The target is an RTX toxin-activating lysine-acyltransferase from Saccharospirillaceae, possibly a single domain of it. Its site is a largely helical surface with hydrophobic patches and a loop that offers backbone hydrogen bonds. The binder is a 68-residue minibinder. All structures and binding outcomes here are computed predictions, not experimental measurements.

Target sequence: MRQTIQSQLPICELKYSNQLSAFQVIGIVTDLANYHSQYGEQSVFDFISRLTPMLETGQAKIFFDDEHRPYGYASWVLIPENIHQSMLAGEGSEAELAAYFSETTGDRLWFFDFLCPFCTPLMMFQWLKQELACHTNAYLGRYASGSGNAVRRLW

Starting binder sequence: MSLLEKVLKALKGYSIRAFAELFYYLLNNFEEFIKKLKEEGYKVDEEFIKIMKKFHEELEKRKKELYS

Here is the predicted structure of the unmutated complex.
Amino acid sequence: MRQTIQSQLPICELKYSNQLSAFQVIGIVTDLANYHSQYGEQSVFDFISRLTPMLETGQAKIFFDDEHRPYGYASWVLIPENIHQSMLAGEGSEAELAAYFSETTGDRLWFFDFLCPFCTPLMMFQWLKQELACHTNAYLGRYASGSGNAVRRLW
Amino acid sequence: MSLLEKVLKALKGYSIRAFAELFYYLLNNFEEFIKKLKEEGYKVDEEFIKIMKKFHEELEKRKKELYS
């Protein structure tokens, strides 16, 4: 048993009876991302490098159905007001959000990844709204949605 | 350097599409994983094979956890 590696692996808090290793998480989320055309050309190194800190800080979640099959993934950042206004004005960048992959001191909620390739994301959306933002609005930019050029307010 | 960090560095230069399309083989048939990477024109040296073999072994250890 390679206990050193296991002790270094993040423990994902999932609504699911079994815990997954970081290696299983990498496979699951990369596979989900590949169903979205804007993700396929992206570096897997860059994708996993951002995913890891957000899972460790509780800024990401993998969603499982009643049969324990992964169907969705979301990641988010909490950014300060000035970065938020820059993003709304179309003047912000993905690089500015990257500073917040492990930093949780901001209060404006922006989804970075929002993947639900197999079905309407109703259950995923309801969970996220209930857990994250009953007291604040949530935003999604083109960098995570594949919807093109618009910032979308989710609630 | 941890195994996870070594795996990430070994995957530098790979797209999400390339990795996702081959992940089935990494999980289930390591020899075919290496074969398909070579067919796609990726550089597959001894150090890469060692690192990815350890990744495969870690996935094998946790297979029951995923399906049980």
């Amino acid at each position: 048993m390679r206990q050193t590696i296991q002790s270094q692996l993040p423990i994902c808090e999932l609504k699911y009876s079994n815990q997954l290793s970081a290696f299983q998480v990498i496979g699951i989320v990369t596979d989900l991302a590949n169903y979205h055309s804007q993700y396929g050309e992206q570096s897997v190194f860059d994708f996993i490098s951002r995913l890891t800190p957000m899972l460790e800080t509780g800024q990401a979640k993998i969603f499982f159905d009643d049969e324990h099959r992964p169907y969705g993934y979301a990641s988010w950042v909490l950014i300060p007001e000035n970065i938020h206004q820059s993003m709304l004005a179309g003047e912000g960048s993905e690089a500015e959000l990257a500073a917040y992959f492990s930093e949780t001191t901001g209060d404006r909620l922006w989804f970075f990844d929002f993947l639900c390739p197999f079905c309407t994301p109703l259950m995923m959306f309801q969970w996220l709204k209930q857990e994250l933002a009953c007291h604040t609005n949530a935003y999604l930019g083109r960098y995570a949605s594949g919807s093109g050029n618009a910032v979308r307010r989710l609630w | 350097m941890s195994l996870l960090e070594k795996v990430l560095k070994a995957l530098k230069g790979y797209s999400i599409r390339a990795f996702a399309e081959l992940f089935y083989y990494l999980l289930n048939n390591f020899e075919e994983f290496i074969k398909k990477l070579k067919e796609e024109g990726y550089k597959v040296d001894e150090e890469f094979i060692k690192i990815m073999k350890k990744f495969h072994e870690e996935l094998e250890k946790r297979k029951k956890e995923l399906y049980s």

At the start, binder Leu3 and Leu4 in helix 1 join Phe55, Glu58 and Leu59 in helix 4 around target Phe23. Binder helix 2 lies against target Thr30 and Asn34. The backbones of binder Tyr14, Ile16 and Arg17 hydrogen-bond to those of target Val44, Gln42 and Gly40, respectively. Edits always refer to the binder.

## Design 1

Val7→Ile changes a helix 1 residue that grazes target Phe23, and Glu60→Gln a helix 4 residue with no stable target contact. The design comes out ahead of the start in the prediction, and both edits are kept. Ile7 now rests against target Phe23. Its extra carbon plausibly fills a gap beside the ring, although a contribution from Gln60 cannot be excluded.

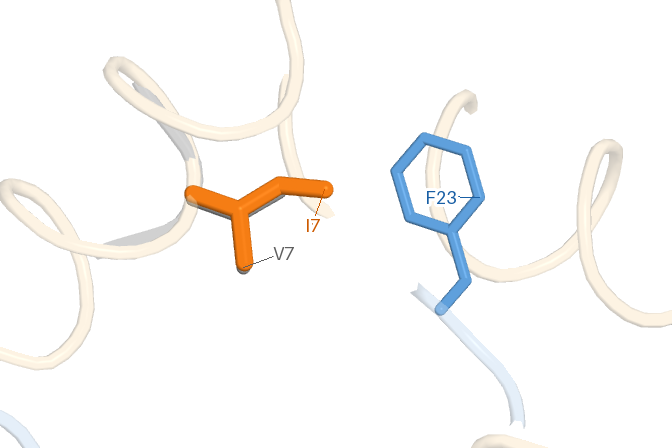
Val7→Ile beside target Phe23, with the old side chain gray, the new one orange and target residues blue. Only one of the repeated predictions is pictured each time, with dashes for its possible hydrogen bonds; a bond that most other predictions lack is treated as absent in the text.

## Design 2

Leu4→Tyr replaces a residue lightly touching target Ala22, Phe23 and Ile26, while Tyr67→Phe alters a tail residue with no steady partner. Predicted affinity is lower than for the best design so far, and the edits are dropped. Tyr4 contacts target Ile26 and Ile48 and hydrogen-bonds to Thr52, and binder Phe67 reaches target Gly27 and Ile28. However, the binder shifts, and its Leu59 and Arg62 lose their packing against target Phe23 and Gln24, which may outweigh the gains.

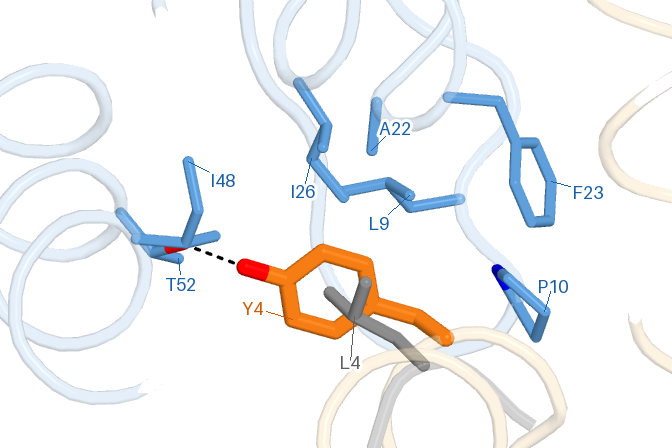
Leu4→Tyr with target Ala22, Phe23, Ile26, Ile48 and Thr52.

## Design 3

The edits are Arg17→Gln, Phe23→Leu and Leu66→Ser. Arg17 forms a salt bridge with target Glu41, binder Phe23 covers target Gly27, and Leu66 brushes target Tyr16 and Gln24. The result is inferior by the score to design 1. In a shifted pose, Leu23 adds target Ile5, and Ser66 hydrogen-bonds to the backbone of target Ile11 and Cys12. Neutral Gln17 keeps the backbone bond but loses the salt bridge, one possible cost.

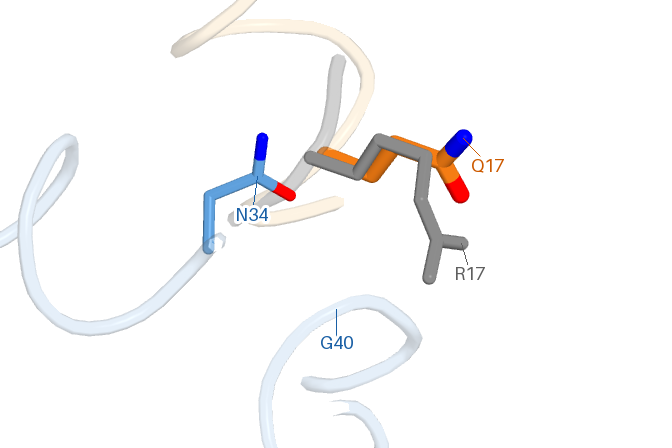
Arg17→Gln with target Asn34 and Gly40, the old binder laid onto the new pose.

## Design 4

Arg17→Ile replaces the partner of target Glu41, Ala20→Ser a residue against target Asn34, and Arg62→Phe one that touches target Ser21 and hydrogen-bonds to Gln24. This design falls far behind design 1 in the prediction. Phe62 meets target Leu20, Gln24 and Ile28, but the binder moves, separating Lys12 from target Phe45 and Leu59 from target Phe23. Losing the polar contacts of both arginine side chains probably contributes.

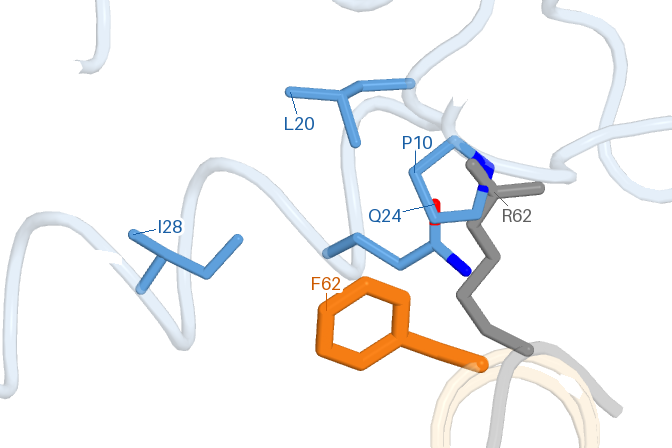
Arg62→Phe with target Pro10, Leu20, Gln24 and Ile28, the old binder laid onto the new pose.

## Design 5

Lys12→Phe changes the loop residue lying against target Phe45, while Phe55→Leu and Glu58→Ala change two neighbors of target Phe23. Predicted affinity is far lower, and design 1 remains the best design so far. The binder cannot be placed reliably, so contacts offer no explanation. The smaller helix 4 side chains may leave target Phe23 poorly covered.

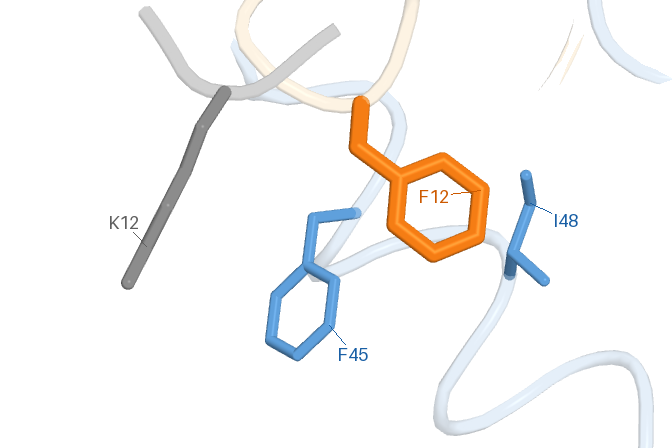
Lys12→Phe with target Phe45 and Ile48.

## Design 6

Leu4→Tyr and Tyr67→Phe return, now with Leu66→Ile. Leu4 only skims target Ala22, Phe23 and Ile26, binder Leu66 skims target Tyr16 and Gln24, and binder Tyr67 has no steady contact. The design is superior by the score to design 1, and all three edits carry forward.

Tyr4 packs against target Ala22, Phe23, Ile26 and Thr52 and hydrogen-bonds to the last, a setting suited to a ring with a polar tip. Binder Ile66 and Phe67 both meet target Gln24 and Ile28, and Ile66 also reaches target Leu20. Only Leu66→Ile separates this design from design 2, so it makes the difference in this background, perhaps by letting the aromatic residues engage without displacing the binder.

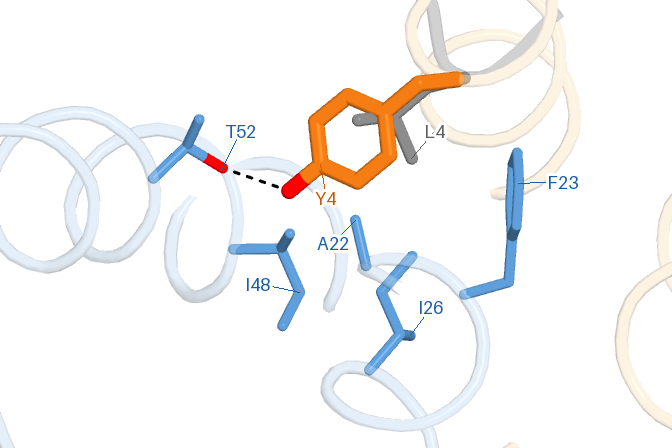
Leu4→Tyr among target Ala22, Phe23, Ile26, Ile48 and Thr52.

## Design 7

Lys12→Met, Ala20→Thr and Lys61→His alter residues that respectively touch target Phe45, touch target Asn34 and make a backbone hydrogen bond with target Gln24. The design comes out far behind design 6 in the prediction. No dependable pose emerges. Branched threonine might crowd the close approach of helix 2, but the cause is unresolved.

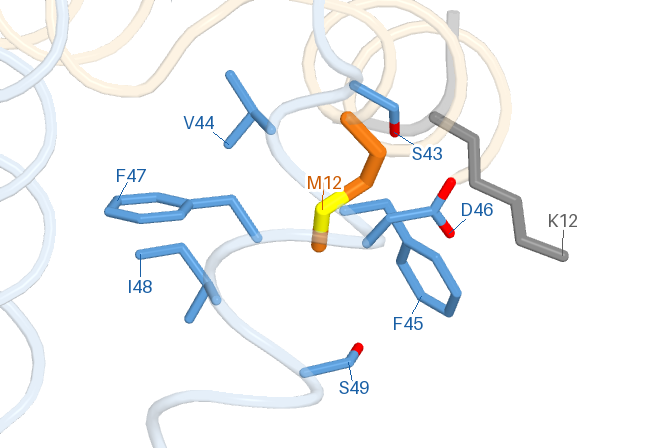
Lys12→Met with target Ser43 through Ser49, the variant laid onto the earlier design's pose.

## Design 8

The edits are Tyr4→Leu, Ser15→Thr and Ile16→Asn. Tyr4 bonds to target Thr52, Ser15 touches target Glu41, and Ile16 occupies a pocket including target Thr30, Ala33, Tyr39, Val44 and Phe47. Predicted affinity is about unchanged, and design 6 is retained. Leu4 keeps only target Ala22. Asn16 stays in the pocket and hydrogen-bonds to the backbone of target Tyr39, while Arg17 gains a bond to target Asn34. These polar gains may offset the lost contacts.

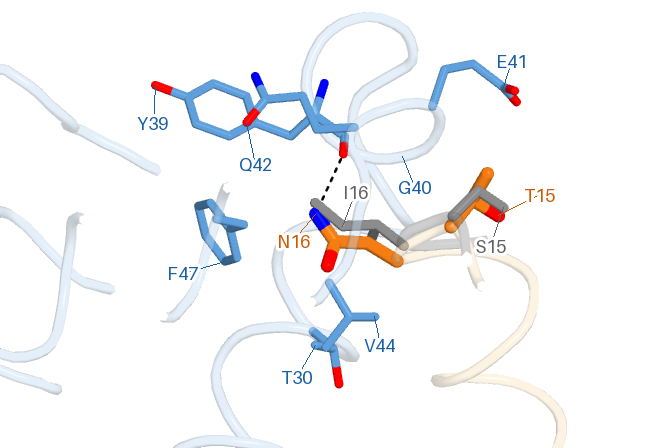
Ile16→Asn and Ser15→Thr with target Thr30, Tyr39, Glu41, Val44 and Phe47.

## Design 9

Tyr4→Leu and Ile16→Asn again replace the partner of target Thr52 and the pocket residue. They come with Tyr14→Lys, at a position whose backbone pairs with target Val44. By the score, the design is far inferior to design 6, and its placement is uncertain. Comparison with design 8 casts suspicion on Lys14, although position 15 also differs. The tyrosine ring may help shape the binder's loop.

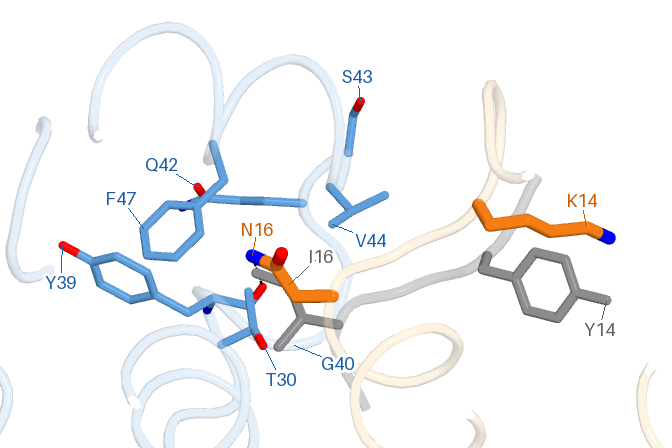
Ile16→Asn and Tyr14→Lys with target Thr30, Tyr39, Gln42, Val44 and Phe47.

## Design 10

Tyr14→His changes the same backbone partner of target Val44, and Phe55→Asn replaces a ring against target Phe23 and Ile26. Predicted affinity is far below that of design 6, with no reliable binding geometry. A disturbed loop or a polar group in the hydrophobic patch could each be responsible.

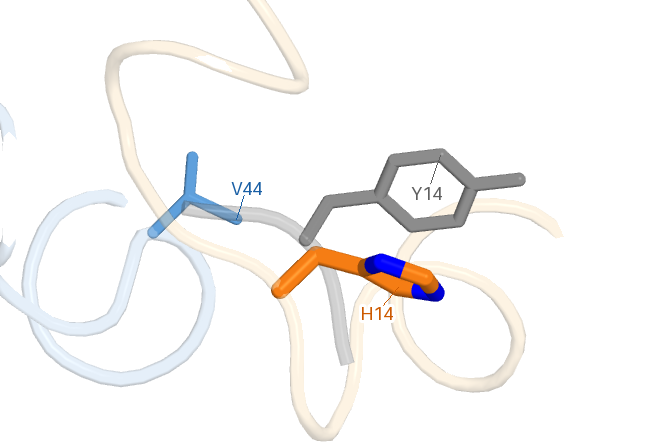
Tyr14→His beside target Val44.

## Design 11

This design combines Phe19→Met, Leu59→Glu and Arg62→Ala. Phe19 contacts target Ile26, Thr30 and Val44, binder Leu59 contacts target Phe23 and Gln24, and binder Arg62 touches target Gln19. The prediction puts it far behind design 6. Met19 retains only target Val44, and Ala62 scarcely reaches target Gln24. Glu59 keeps its neighbors and adds a hydrogen bond to the backbone of target Gln24, apparently too little to repay the thinner packing.

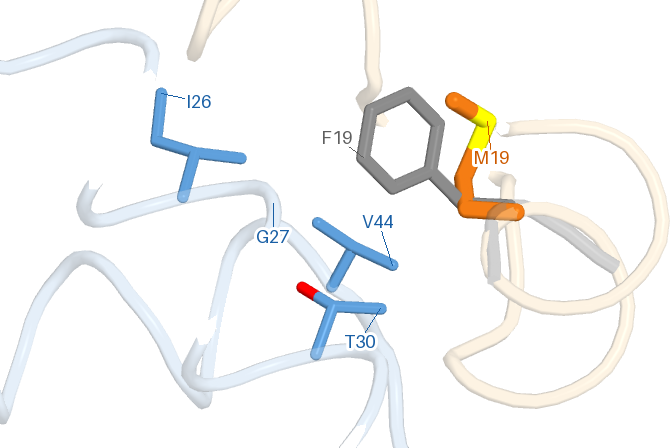
Phe19→Met with target Ile26, Gly27, Thr30 and Val44.

## Design 12

Lys6→Glu in helix 1, with Asn29→Asp and Val44→Ala in binder loops, changes residues that have no lasting target contact. Predicted affinity is higher than for design 6, making this the best design so far. The new residues also stay off the target, and Ile66 loses its packing against target Gln24, so contacts do not explain the gain. A more negative charge or an effect on the binder's fold is possible.

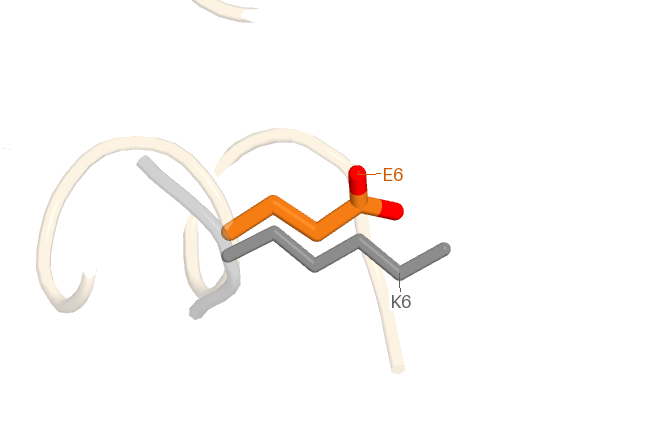
Lys6→Glu, with no target residue close enough to be drawn.

## Design 13

Leu3→Glu changes a neighbor of target Phe23, Arg17→Gly the salt-bridge partner of target Glu41, and Ser68→Ala the unengaged final residue. The design is far inferior by the score to design 12. Glu3 still touches target Phe23, and Gly17 keeps its backbone bond. However, the salt bridge disappears, the pose shifts, and Ile16 loses target Thr30 and Gly40. Flexible glycine may loosen the start of helix 2.

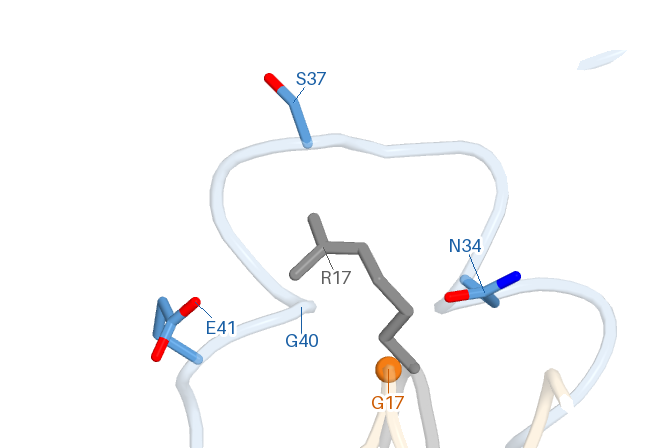
Arg17→Gly with target Asn34, Ser37, Gly40 and Glu41.

## Design 14

Leu11→Arg and Phe19→Ile replace residues touching target Val44, with Phe19 also against target Thr30, while Glu58→Ala replaces one touching target Phe23. Predicted affinity is far lower than for design 12, and no trustworthy complex results. A new charge and a lost ring beside hydrophobic target Val44 are plausible causes, but neither is isolated.

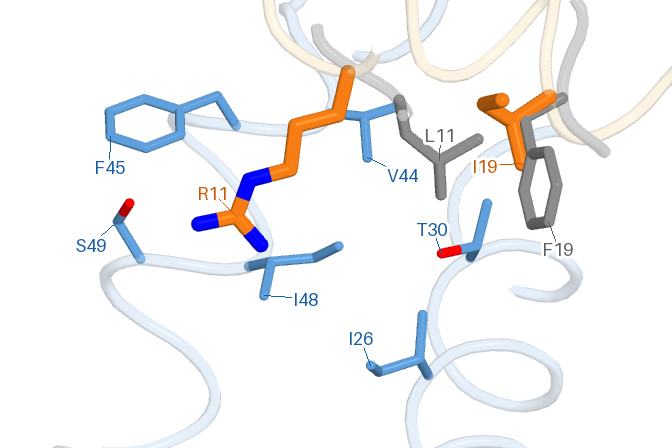
Phe19→Ile and Leu11→Arg with target Ile26, Thr30, Val44, Phe45 and Ile48.

## Design 15

Phe19→His alters the contact with target Thr30 and Val44. Phe55→Met and Glu58→Ala alter contacts with target Phe23 and, for Phe55, target Ile26. The design lands far behind design 12 in the prediction, without a well-defined pose. Both binder phenylalanines may supply necessary hydrophobic bulk, though Ala58 is also shared with designs 5 and 14.

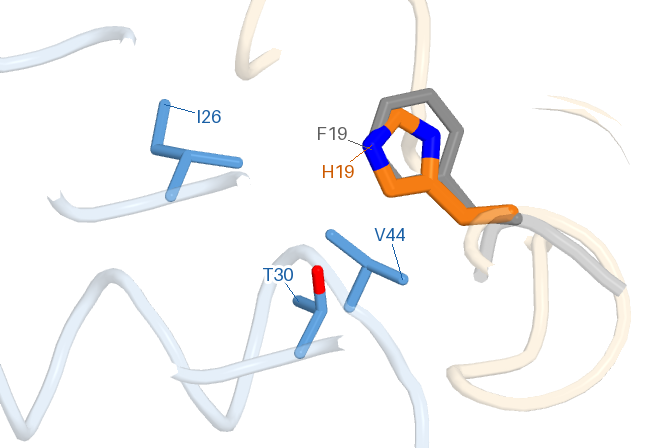
Phe19→His with target Ile26, Thr30 and Val44.

## Design 16

The edits are Tyr4→Arg, Phe19→Leu and Glu58→Asn. Tyr4 sits against target Ala22, Ile26 and Thr52, binder Phe19 against target Thr30 and Val44, and binder Glu58 against target Phe23. By the score, this design is far inferior to design 12. Its position on the target is unresolved, so simultaneous weakening of these patches is only a tentative explanation.

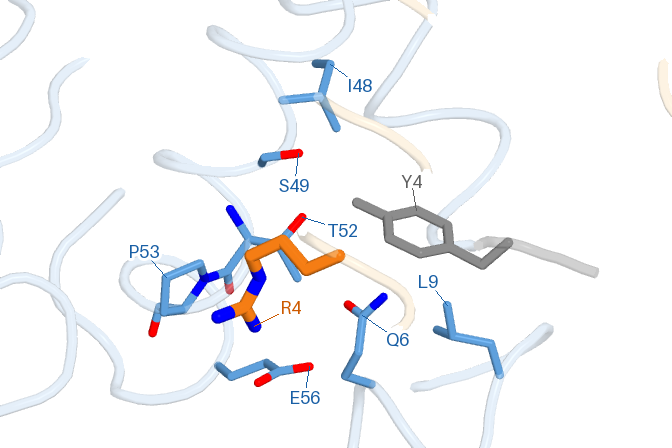
Tyr4→Arg with target Ile48, Ser49, Thr52, Pro53 and Glu56, the variant laid onto the earlier design's pose.

## Design 17

Ile16→Phe changes the residue in the pocket around target Ala33 and Phe47, and Arg17→Gln the partner of target Glu41. Predicted affinity is far lower than for design 12. Phe16 keeps the backbone bonds and most pocket contacts but loses target Asn34, and the salt bridge is gone. Binder Ala20 also leaves target Thr30, and Leu59 leaves target Phe23. The larger ring may strain the fit, compounding the loss of charge.

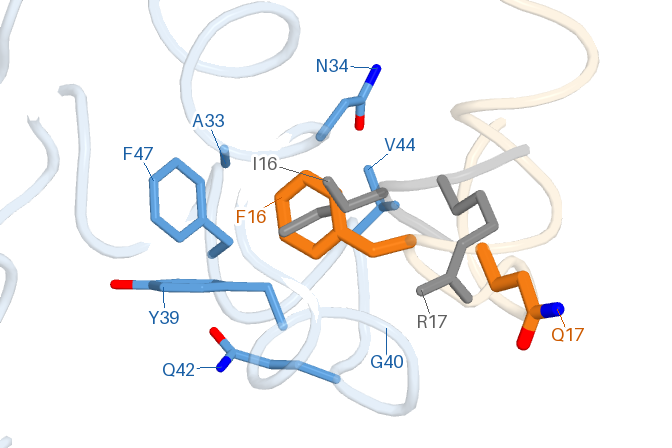
Ile16→Phe and Arg17→Gln with target Ala33, Asn34, Tyr39, Gly40, Val44 and Phe47.

## The overall best design

Design 12 is the overall best, with a confidently modelled interface and far higher predicted affinity than the start. It carries Leu4→Tyr, Lys6→Glu, Val7→Ile, Asn29→Asp, Val44→Ala, Glu60→Gln, Leu66→Ile and Tyr67→Phe.

Final binder sequence: MSLYEEILKALKGYSIRAFAELFYYLLNDFEEFIKKLKEEGYKADEEFIKIMKKFHEELQKRKKEIFS

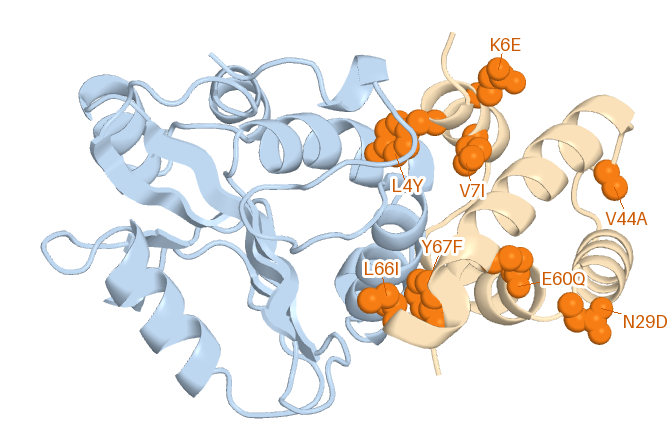
The whole final complex, with the target pale blue, the binder pale orange and side chains that differ from the start as orange spheres.

## What the target wants from a binder

The predictions favor hydrophobic cover for target Phe23 from binder Leu3, Ile7, Phe55 and Leu59, with Glu58 alongside. They likewise favor binder Leu8, Leu11, Lys12 and Phe19 over the patch formed by target Val44, Phe45 and Ile48. Every design replacing binder Phe19 or Phe55 falls far behind, though always with other edits present. Tyr4 adds a hydrogen bond to target Thr52 and is favored together with binder Ile66 and Phe67, although those two make no steady contact in the final model.

Along target Gly40 to Val44, the predictions favor backbone pairing through binder positions 14, 16 and 17. The preferred side chains are tyrosine at 14, a medium-sized residue at 16 (isoleucine, or asparagine in one combination) and arginine at 17 for target Glu41, with a small alanine nearby at 20. They disfavor combinations that shrink the hydrophobic contacts or add charge to them, enlarge residue 16, remove the salt bridge, or gain peripheral contacts while pulling binder Leu59 off target Phe23.